Client: The target is the PH domain of Caenorhabditis elegans syntrophin-1: QVRHMGWIAEQVSENGISMWKPKFMTLTNSEILFYEAVPQLKAEWAEPRLVRPLVATRVVQTSSRTAPVIKGLTDVISFRMRTGTQQGVRTHTIRVETHAELARWVRAVVIGGY

My starting nanobody is: QVQLQESGGGLVQAGGSLRLSCAASGTLYPLNKFGWYRQAPGKEREFVAAITRAGDTNYADSVKGRFTISRDNAKNTVYLQMNSLKPEDTAVYYCAVYNMYIEDDDDGIYWGQGTQVTVSS

Computed backbone of the complex, before any changes:
């Protein structure tokens, strides 16, 4: 039922300040689920911090750049996705560890969103 | 704050082997990358190897096939196994960690104090 899961960093805004927060993200056949930690108990899996419908979700941007400080260590690999909600469109900006992980997330969202 | 402590440096004959360790203490977020860098006298610090939390590795061409980076996530420790050492590998070796959840990308990098590796001919 789970198509892909893993740790990601999500860009969030708190009090007008943009920051990156760790989230454990899970993609099922129908939903995108965000947790603040890896669930350990069945009840914890049932209580995500945030749920988004996959069918209304599209990847809208991918990017990769080398940060100027250190090559090989500080590559910034990200994607943005948009999802529809009752309150309108929400955008999620996400960083991942590797290009391979980026490809896995993008594939999972694109295939599932059809 | 993250603090890094390298160990394992020393003097070794060409063709020999050495294993470096780097233990991290402090707050590491779930997304982080460790790397090894080196600096020979009079030269710029250069990349040696890096490893993601998931275990994906990357190496400088000059060390591919001779050096192996690994990590123990439970101990927050990264290792560099250096085989077939050459005099040109002589340098101070630095451990670094990029802690990707830090608000500013440049502020997310922490460095160790370095450990000397000397390879005699």
């Amino acid at each position: 039922q789970v198509r892909h899961m893993g740790w990601i960093a999500e860009q969030v805004s708190e009090n007008g300040i943009s920051m990156w927060k760790p989230k454990f993200m899970t993609l099922t056949n129908s939903e995108i689920l965000f947790y603040e930690a890896v669930p350990q108990l069945k009840a914890e899996w049932a209580e995500p911090r945030l749920v988004r419908p996959l069918v209304a979700t599209r990847v809208v941007q991918t990017s990769s750049r080398t940060a100027p400080v250190i090559k090989g260590l500080t590559d910034v690999i990200s994607f943005r996705m948009r999802t529809g909600t009752q309150q309108g469109v929400r955008t999620h900006t996400i960083r991942v560890e590797t290009h391979a992980e980026l490809a896995r997330w993008v594939r999972a969202v694109v295939i599932g969103g059809y | 704050q993250v603090q890094l402590q390298e160990s394992g440096g020393g003097l070794v004959q060409a063709g020999g082997s050495l294993r470096l360790s780097c233990a991290a203490s402090g707050t590491l977020y779930p997304l982080n990358k460790f790397g090894w860098y080196r600096q020979a006298p009079g030269k710029e610090r250069e990349f040696v190897a890096a490893i993601t939390r998931a275990g994906d590795t990357n190496y400088a061409d000059s060390v591919k096939g001779r050096f192996t980076i690994s990590r123990d996530n439970a101990k927050n420790t990264v290792y560099l196994q250096m085989n077939s050492l050459k005099p040109e590998d002589t340098a101070v070796y630095y451990c670094a960690v990029y802690n990707m959840y830090i608000e500013d990308d440049d502020d997310g990098i922490y460095w160790g104090q370095g450990t000397q590796v000397t390879v005699s001919s």

Where does it sit?

Consultant: Every structure and binding verdict here is a prediction from modelled interfaces, not a measurement. Numbering runs sequentially along each chain, without an antibody scheme. CDR1 and CDR3 cover the target's strand residues Trp7 to Ala9, Lys21 and Pro22. CDR1 and CDR2 meet its loop at Glu97, while the framework and CDR3 meet its loop from Val69 to Thr74. We compare each mutant with the parent, the best design so far.

Client: What does V97I in CDR3 do?

Consultant: The predicted effect is neutral. Either side chain only grazes the target's Leu73, so the extra carbon seems to have little to do. The parent stays.

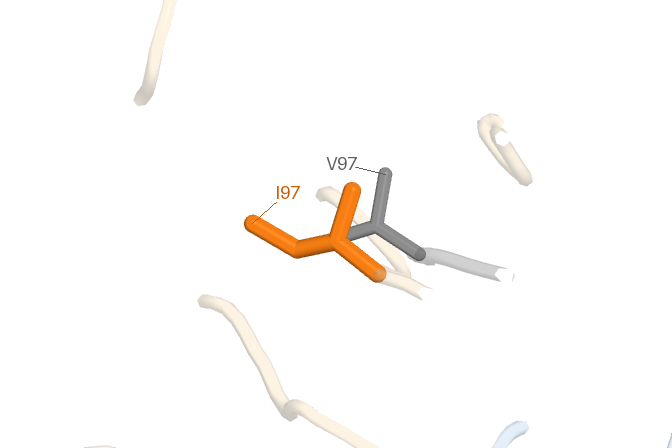
V97I, with the old side chain gray and the new orange; target residues, blue in these close-ups, are too distant to appear here. These views use one predicted model apiece and draw its polar contacts as dashes; the description keeps to bonds found in a majority of the models.

Client: And G35V in CDR1?

Consultant: Predicted binding is about unchanged. Glycine brushes the target's Leu73, whereas valine finds no steady partner. The pose shifts, and binder Lys33 trades target Leu73 and Glu97 for hydrogen bonds to Lys71 and Thr74, perhaps an even exchange. We keep glycine.

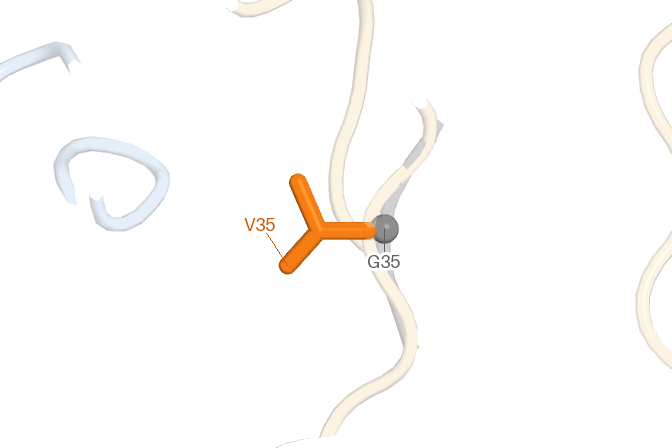
G35V, with the old binder laid onto the new pose and no target residue near enough to draw.

Client: What about P30S, also in CDR1?

Consultant: It is predicted to weaken binding. Proline rests against the target's Trp7 and Pro22, and with serine no reliable pose emerges. The ring probably supplies both nonpolar surface and loop rigidity, so it stays.

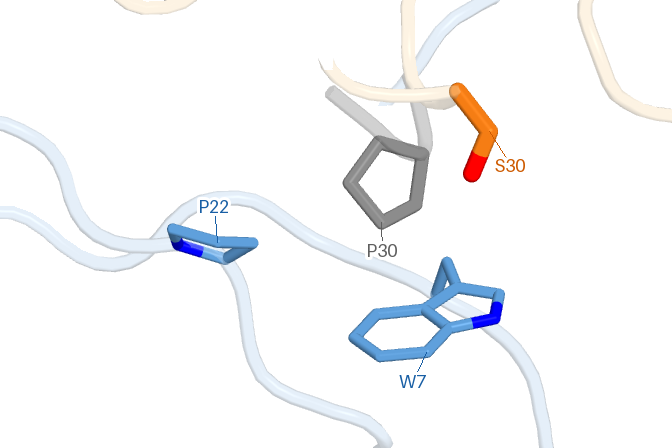
P30S beside target Trp7 and Pro22.

Client: How does M100L in CDR3 fare?

Consultant: This mutant is expected to be a stronger binder. Methionine skims the target's Arg95 and Val96; leucine presses against both and makes a backbone hydrogen bond to Arg95. Its less flexible, branched shape may seat the loop better. Binder Asp104 also gains salt bridges to target Arg65 and Arg95, though binder Asp105 loses its bridge to Arg65. This becomes the parent.

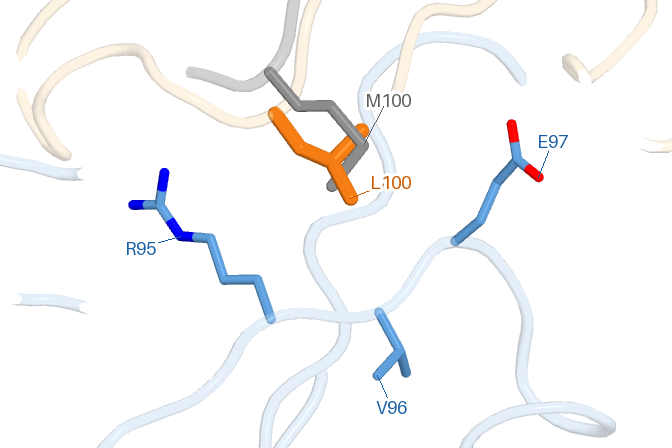
M100L beside target Arg95, Val96 and Glu97.

Client: And Y101F next door?

Consultant: It underperforms in silico. Phenylalanine still lies against the target's Ala9, Trp20, Lys21 and Pro22, but loses tyrosine's packing and hydrogen bond with Ile8. Binder Asp104's salt bridges go too. The hydroxyl likely anchors CDR3 to the target backbone, and we retain it.

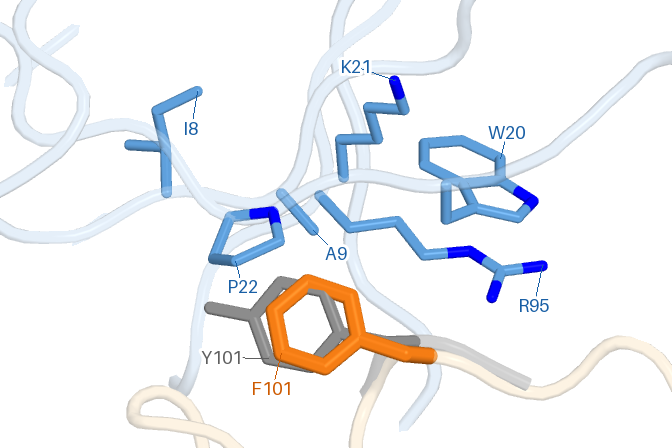
Y101F among target Ile8, Ala9, Trp20, Lys21, Pro22 and Arg95.

Client: What about I109T, further along CDR3?

Consultant: The predicted effect is negligible. Isoleucine contacts the target's Ile70 and Thr74, while the smaller, polar threonine keeps only Ile70. That loss appears affordable, but the swap is not adopted.

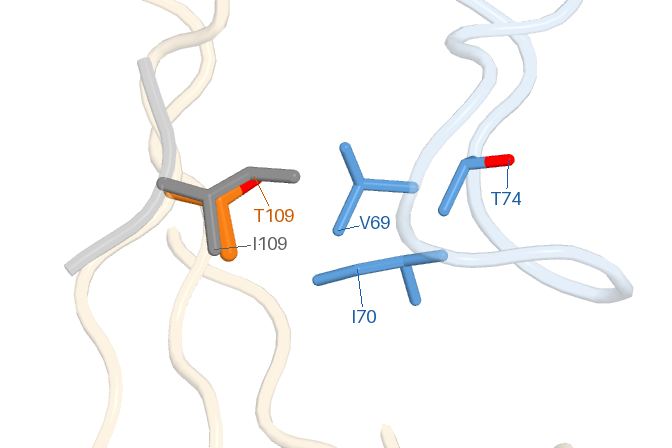
I109T near target Val69, Ile70 and Thr74.

Client: Suppose we combine P30A in CDR1, A50F in CDR2 and D107T in CDR3?

Consultant: Together they are predicted to diminish binding. Phenylalanine packs against the target's Gly72, but alanine gives up most of proline's contact with Trp7 and Pro22, and threonine loses aspartate's faint touch on Thr74. Binder Tyr101 also loses its hydrogen bond to target Ile8. Removing proline is a plausible cause, given P30S, but no swap is isolated here. None is kept.

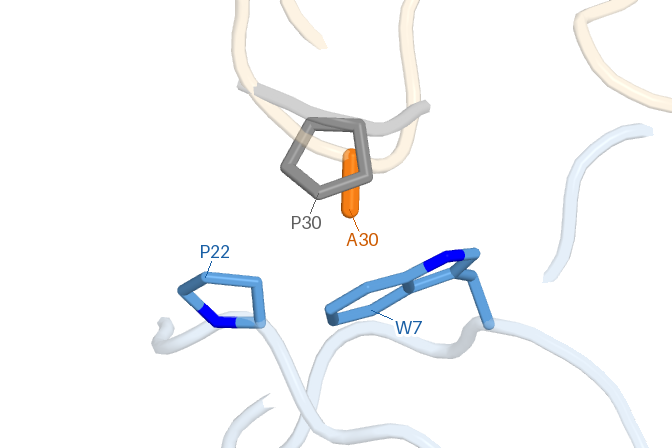
P30A beside target Trp7 and Pro22.

Client: How about Y98W in CDR3?

Consultant: It performs about like the parent in silico. Tryptophan keeps tyrosine's contacts with the target's Leu73 and Thr74 and reaches Val76. There seems to be room for a larger ring but no reward, so tyrosine stays.

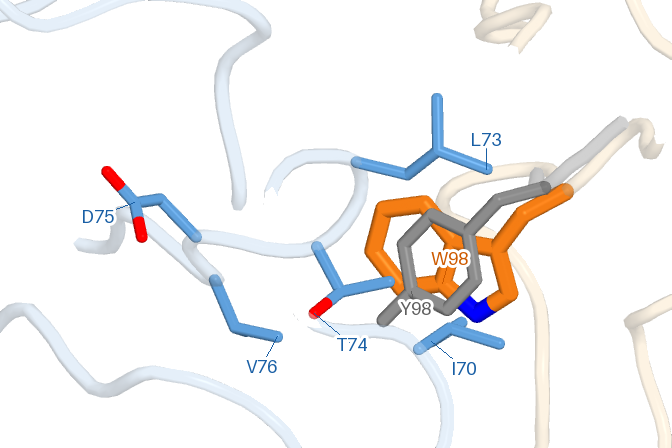
Y98W near target Ile70, Leu73, Thr74, Asp75 and Val76.

Client: And N32F in CDR1?

Consultant: That is expected to be a much weaker binder. Asparagine hardly reaches the target's Glu97. Phenylalanine packs against Trp7, Ile8 and Glu97, exactly the contacts that binder Leu31 now loses. The ring apparently displaces a better-fitting neighbour, and we drop it.

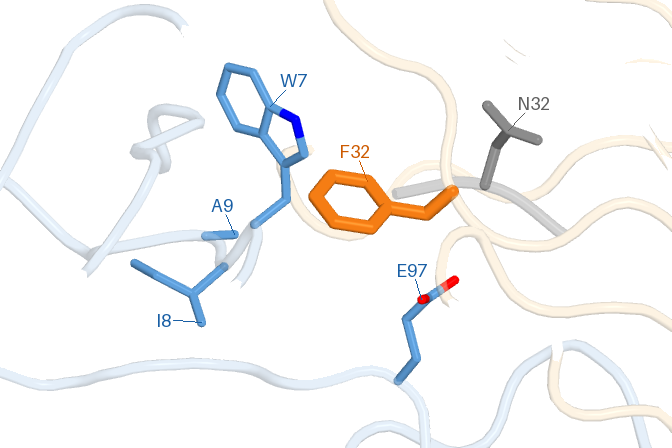
N32F beside target Trp7, Ile8, Ala9 and Glu97.

Client: What does D104I in CDR3 do?

Consultant: Predicted binding holds about level. Salt bridges to the target's Arg65 and Arg95 give way to nonpolar packing against Arg65, Ala67 and Val76. Packing may compensate for the lost charge pairing. The parent is unchanged.

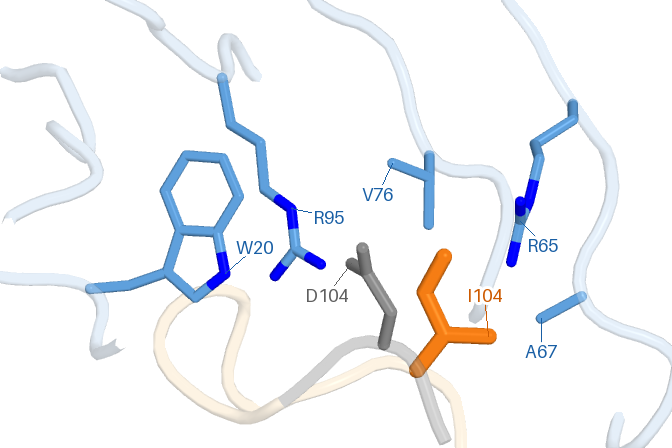
D104I among target Trp20, Arg65, Ala67, Val76 and Arg95.

Client: What about T52S and A54V in CDR2, with V97T in CDR3?

Consultant: The trio outperforms the parent in silico. Serine keeps threonine's contact with the target's Glu97. Valine at 54 loses alanine's backbone hydrogen bond to that residue and lightly touches it, Glu101 and Arg104. Threonine at 97 brushes target Leu73, where valine had no steady contact. Binder Lys33 and Tyr37 gain hydrogen bonds to the backbone of the Leu73 loop, which may explain the benefit, though no single swap can take credit. All three carry forward.

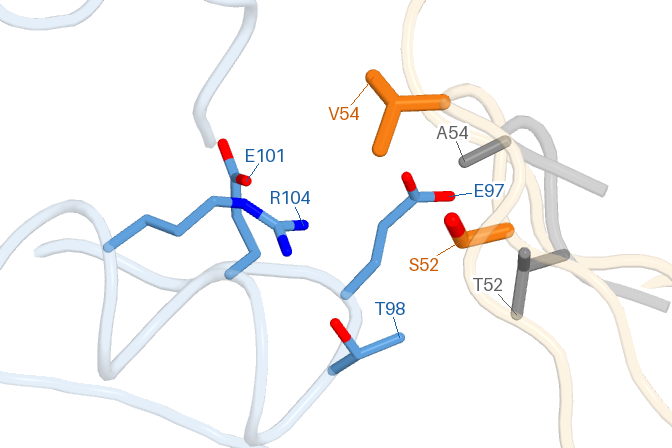
T52S and A54V near target Glu97, Thr98, Glu101 and Arg104.

Client: How does I109T behave on this parent?

Consultant: Again the predicted effect is neutral. Here isoleucine leans on the target's Val69, and threonine only grazes Leu73. This CDR3 position seems to contribute little, and we leave it alone.

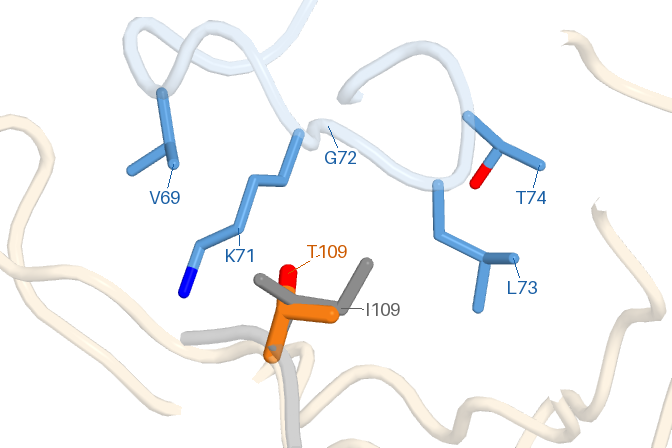
I109T near target Val69 and Lys71 to Thr74.

Client: And L31Y in CDR1?

Consultant: The predicted effect is strongly negative. Tyrosine keeps leucine's contacts with the target's Trp7 and Ile8 but loses Glu97. That alone hardly explains so large a drop; perhaps the long, flat ring fits poorly where leucine nestles. Leucine stays.

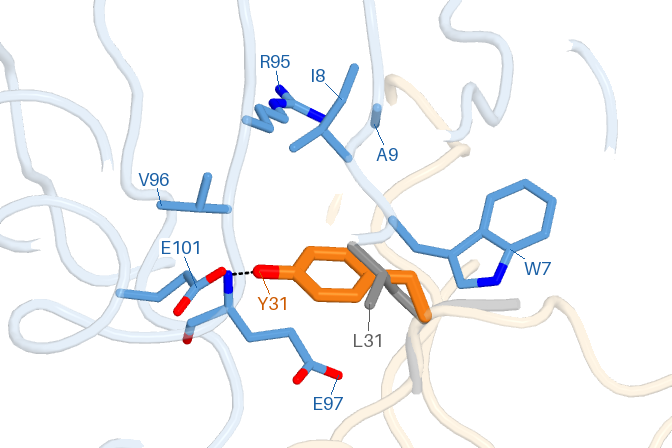
L31Y among target Trp7 to Ala9, Arg95 to Glu97, and Glu101.

Client: What happens with G35L in CDR1?

Consultant: It is predicted to weaken binding sharply. Leucine grazes the target's Thr74 instead of Leu73. Binder Lys33 loses its packing on Leu73, and binder Tyr37 its hydrogen bonds to the backbone of Lys71 and Leu73. Valine was tolerated with a shifted pose in an earlier parent, but this larger side chain may push the target loop away. We keep glycine.

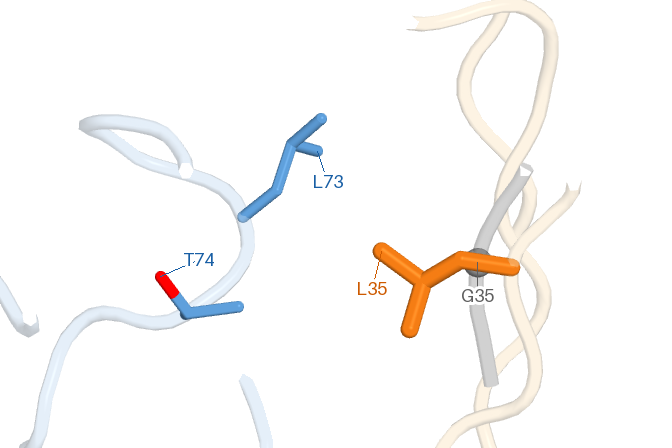
G35L beside target Leu73 and Thr74.

Client: How about K33T in CDR1?

Consultant: This swap is predicted to boost binding. Lysine contacts the target's Leu73 and Glu97 and hydrogen-bonds to both backbones. Threonine keeps the Leu73 packing and bonds to Glu97 through both backbone and side chain. Binder hydrogen bonds to Leu73 from this position and Tyr37 are lost, yet a short hydroxyl side chain may hold Glu97 more precisely than flexible lysine. This is the new parent.

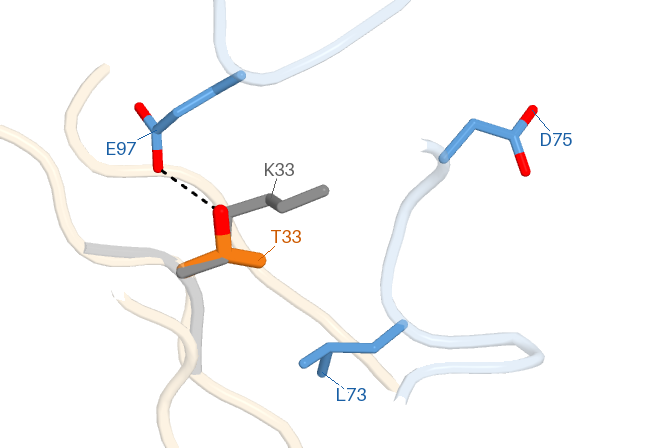
K33T beside target Leu73, Asp75 and Glu97.

Client: And its neighbour, F34L?

Consultant: Predicted binding barely moves. Both residues only skim the target's Leu73, and this position probably faces the nanobody's core. Phenylalanine stays.

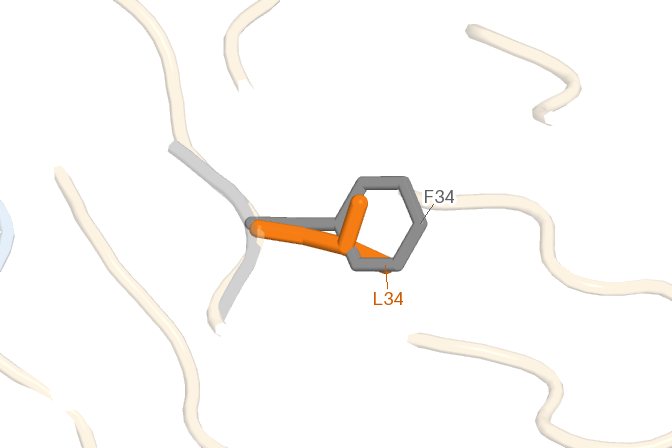
F34L, with no target residue close enough to draw.

Client: What does G35W in CDR1 do?

Consultant: It underperforms badly in silico. Where glycine sits lightly against the target's Leu73, tryptophan yields no trustworthy pose. As with leucine, too much bulk is the likely problem, so we discard it.

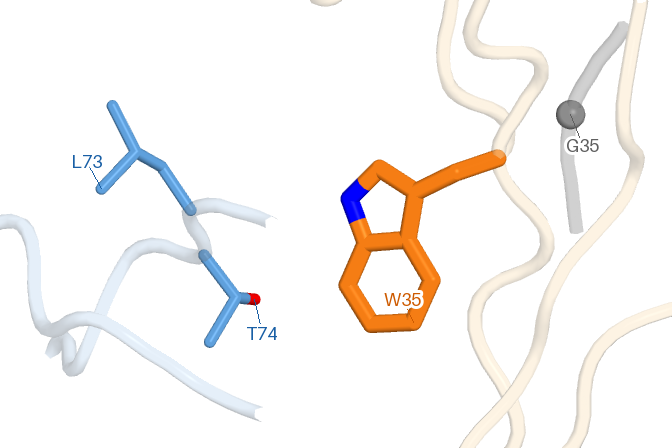
G35W beside target Leu73 and Thr74.

Client: And Y101F in CDR3 on the current parent?

Consultant: It is expected to be a far weaker binder. The ring keeps its other partners but again loses both packing and the hydrogen bond with the target's Ile8. This time no other contacts change, which points more directly to the hydroxyl. Tyrosine stays.

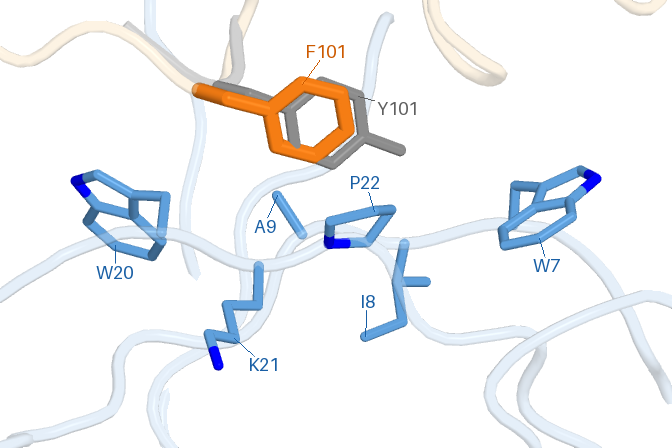
Y101F among target Trp7 to Ala9 and Trp20 to Pro22.

Client: Which design is best overall?

Consultant: The one carrying K33T, T52S, A54V, V97T and M100L. It has a confidently modelled interface and is expected to be a much stronger binder than the start: QVQLQESGGGLVQAGGSLRLSCAASGTLYPLNTFGWYRQAPGKEREFVAAISRVGDTNYADSVKGRFTISRDNAKNTVYLQMNSLKPEDTAVYYCATYNLYIEDDDDGIYWGQGTQVTVSS

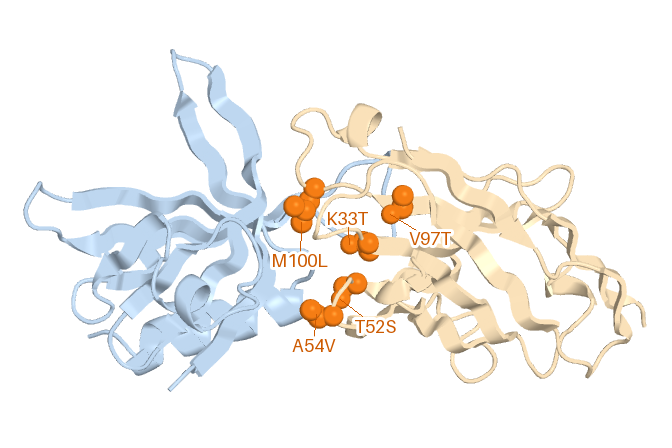
The final complex, with the target pale blue, the binder pale orange and the changed side chains as orange spheres.

Client: So what does this target want from a binder?

Consultant: The predictions favor a close fit along its Trp7 to Ala9 strand and Pro22: proline at binder position 30, leucine at 31, and tyrosine at 101 with its hydroxyl reaching the Ile8 backbone. Around target Arg95 to Glu97, they favor compact, nonpolar leucine at binder 100 and a short hydrogen-bonding threonine at 33. Ser52, Val54 and Thr97 in the binder are supported only as a set.

The target's Leu73 loop rests against binder Tyr37, Phe47, Ala50 and Tyr98, and seems to need the space that Gly35 leaves. Binder Asp56 and Asp105 pair with target Arg104 and Arg65, although neither is tested by a swap. Binder positions 34, 98, 104 and 109 tolerate the alternatives tried without predicted gain. The predictions argue against removing the ring at 30 or the hydroxyl at 101, placing aromatics at 31 or 32, and putting anything as large as leucine at 35.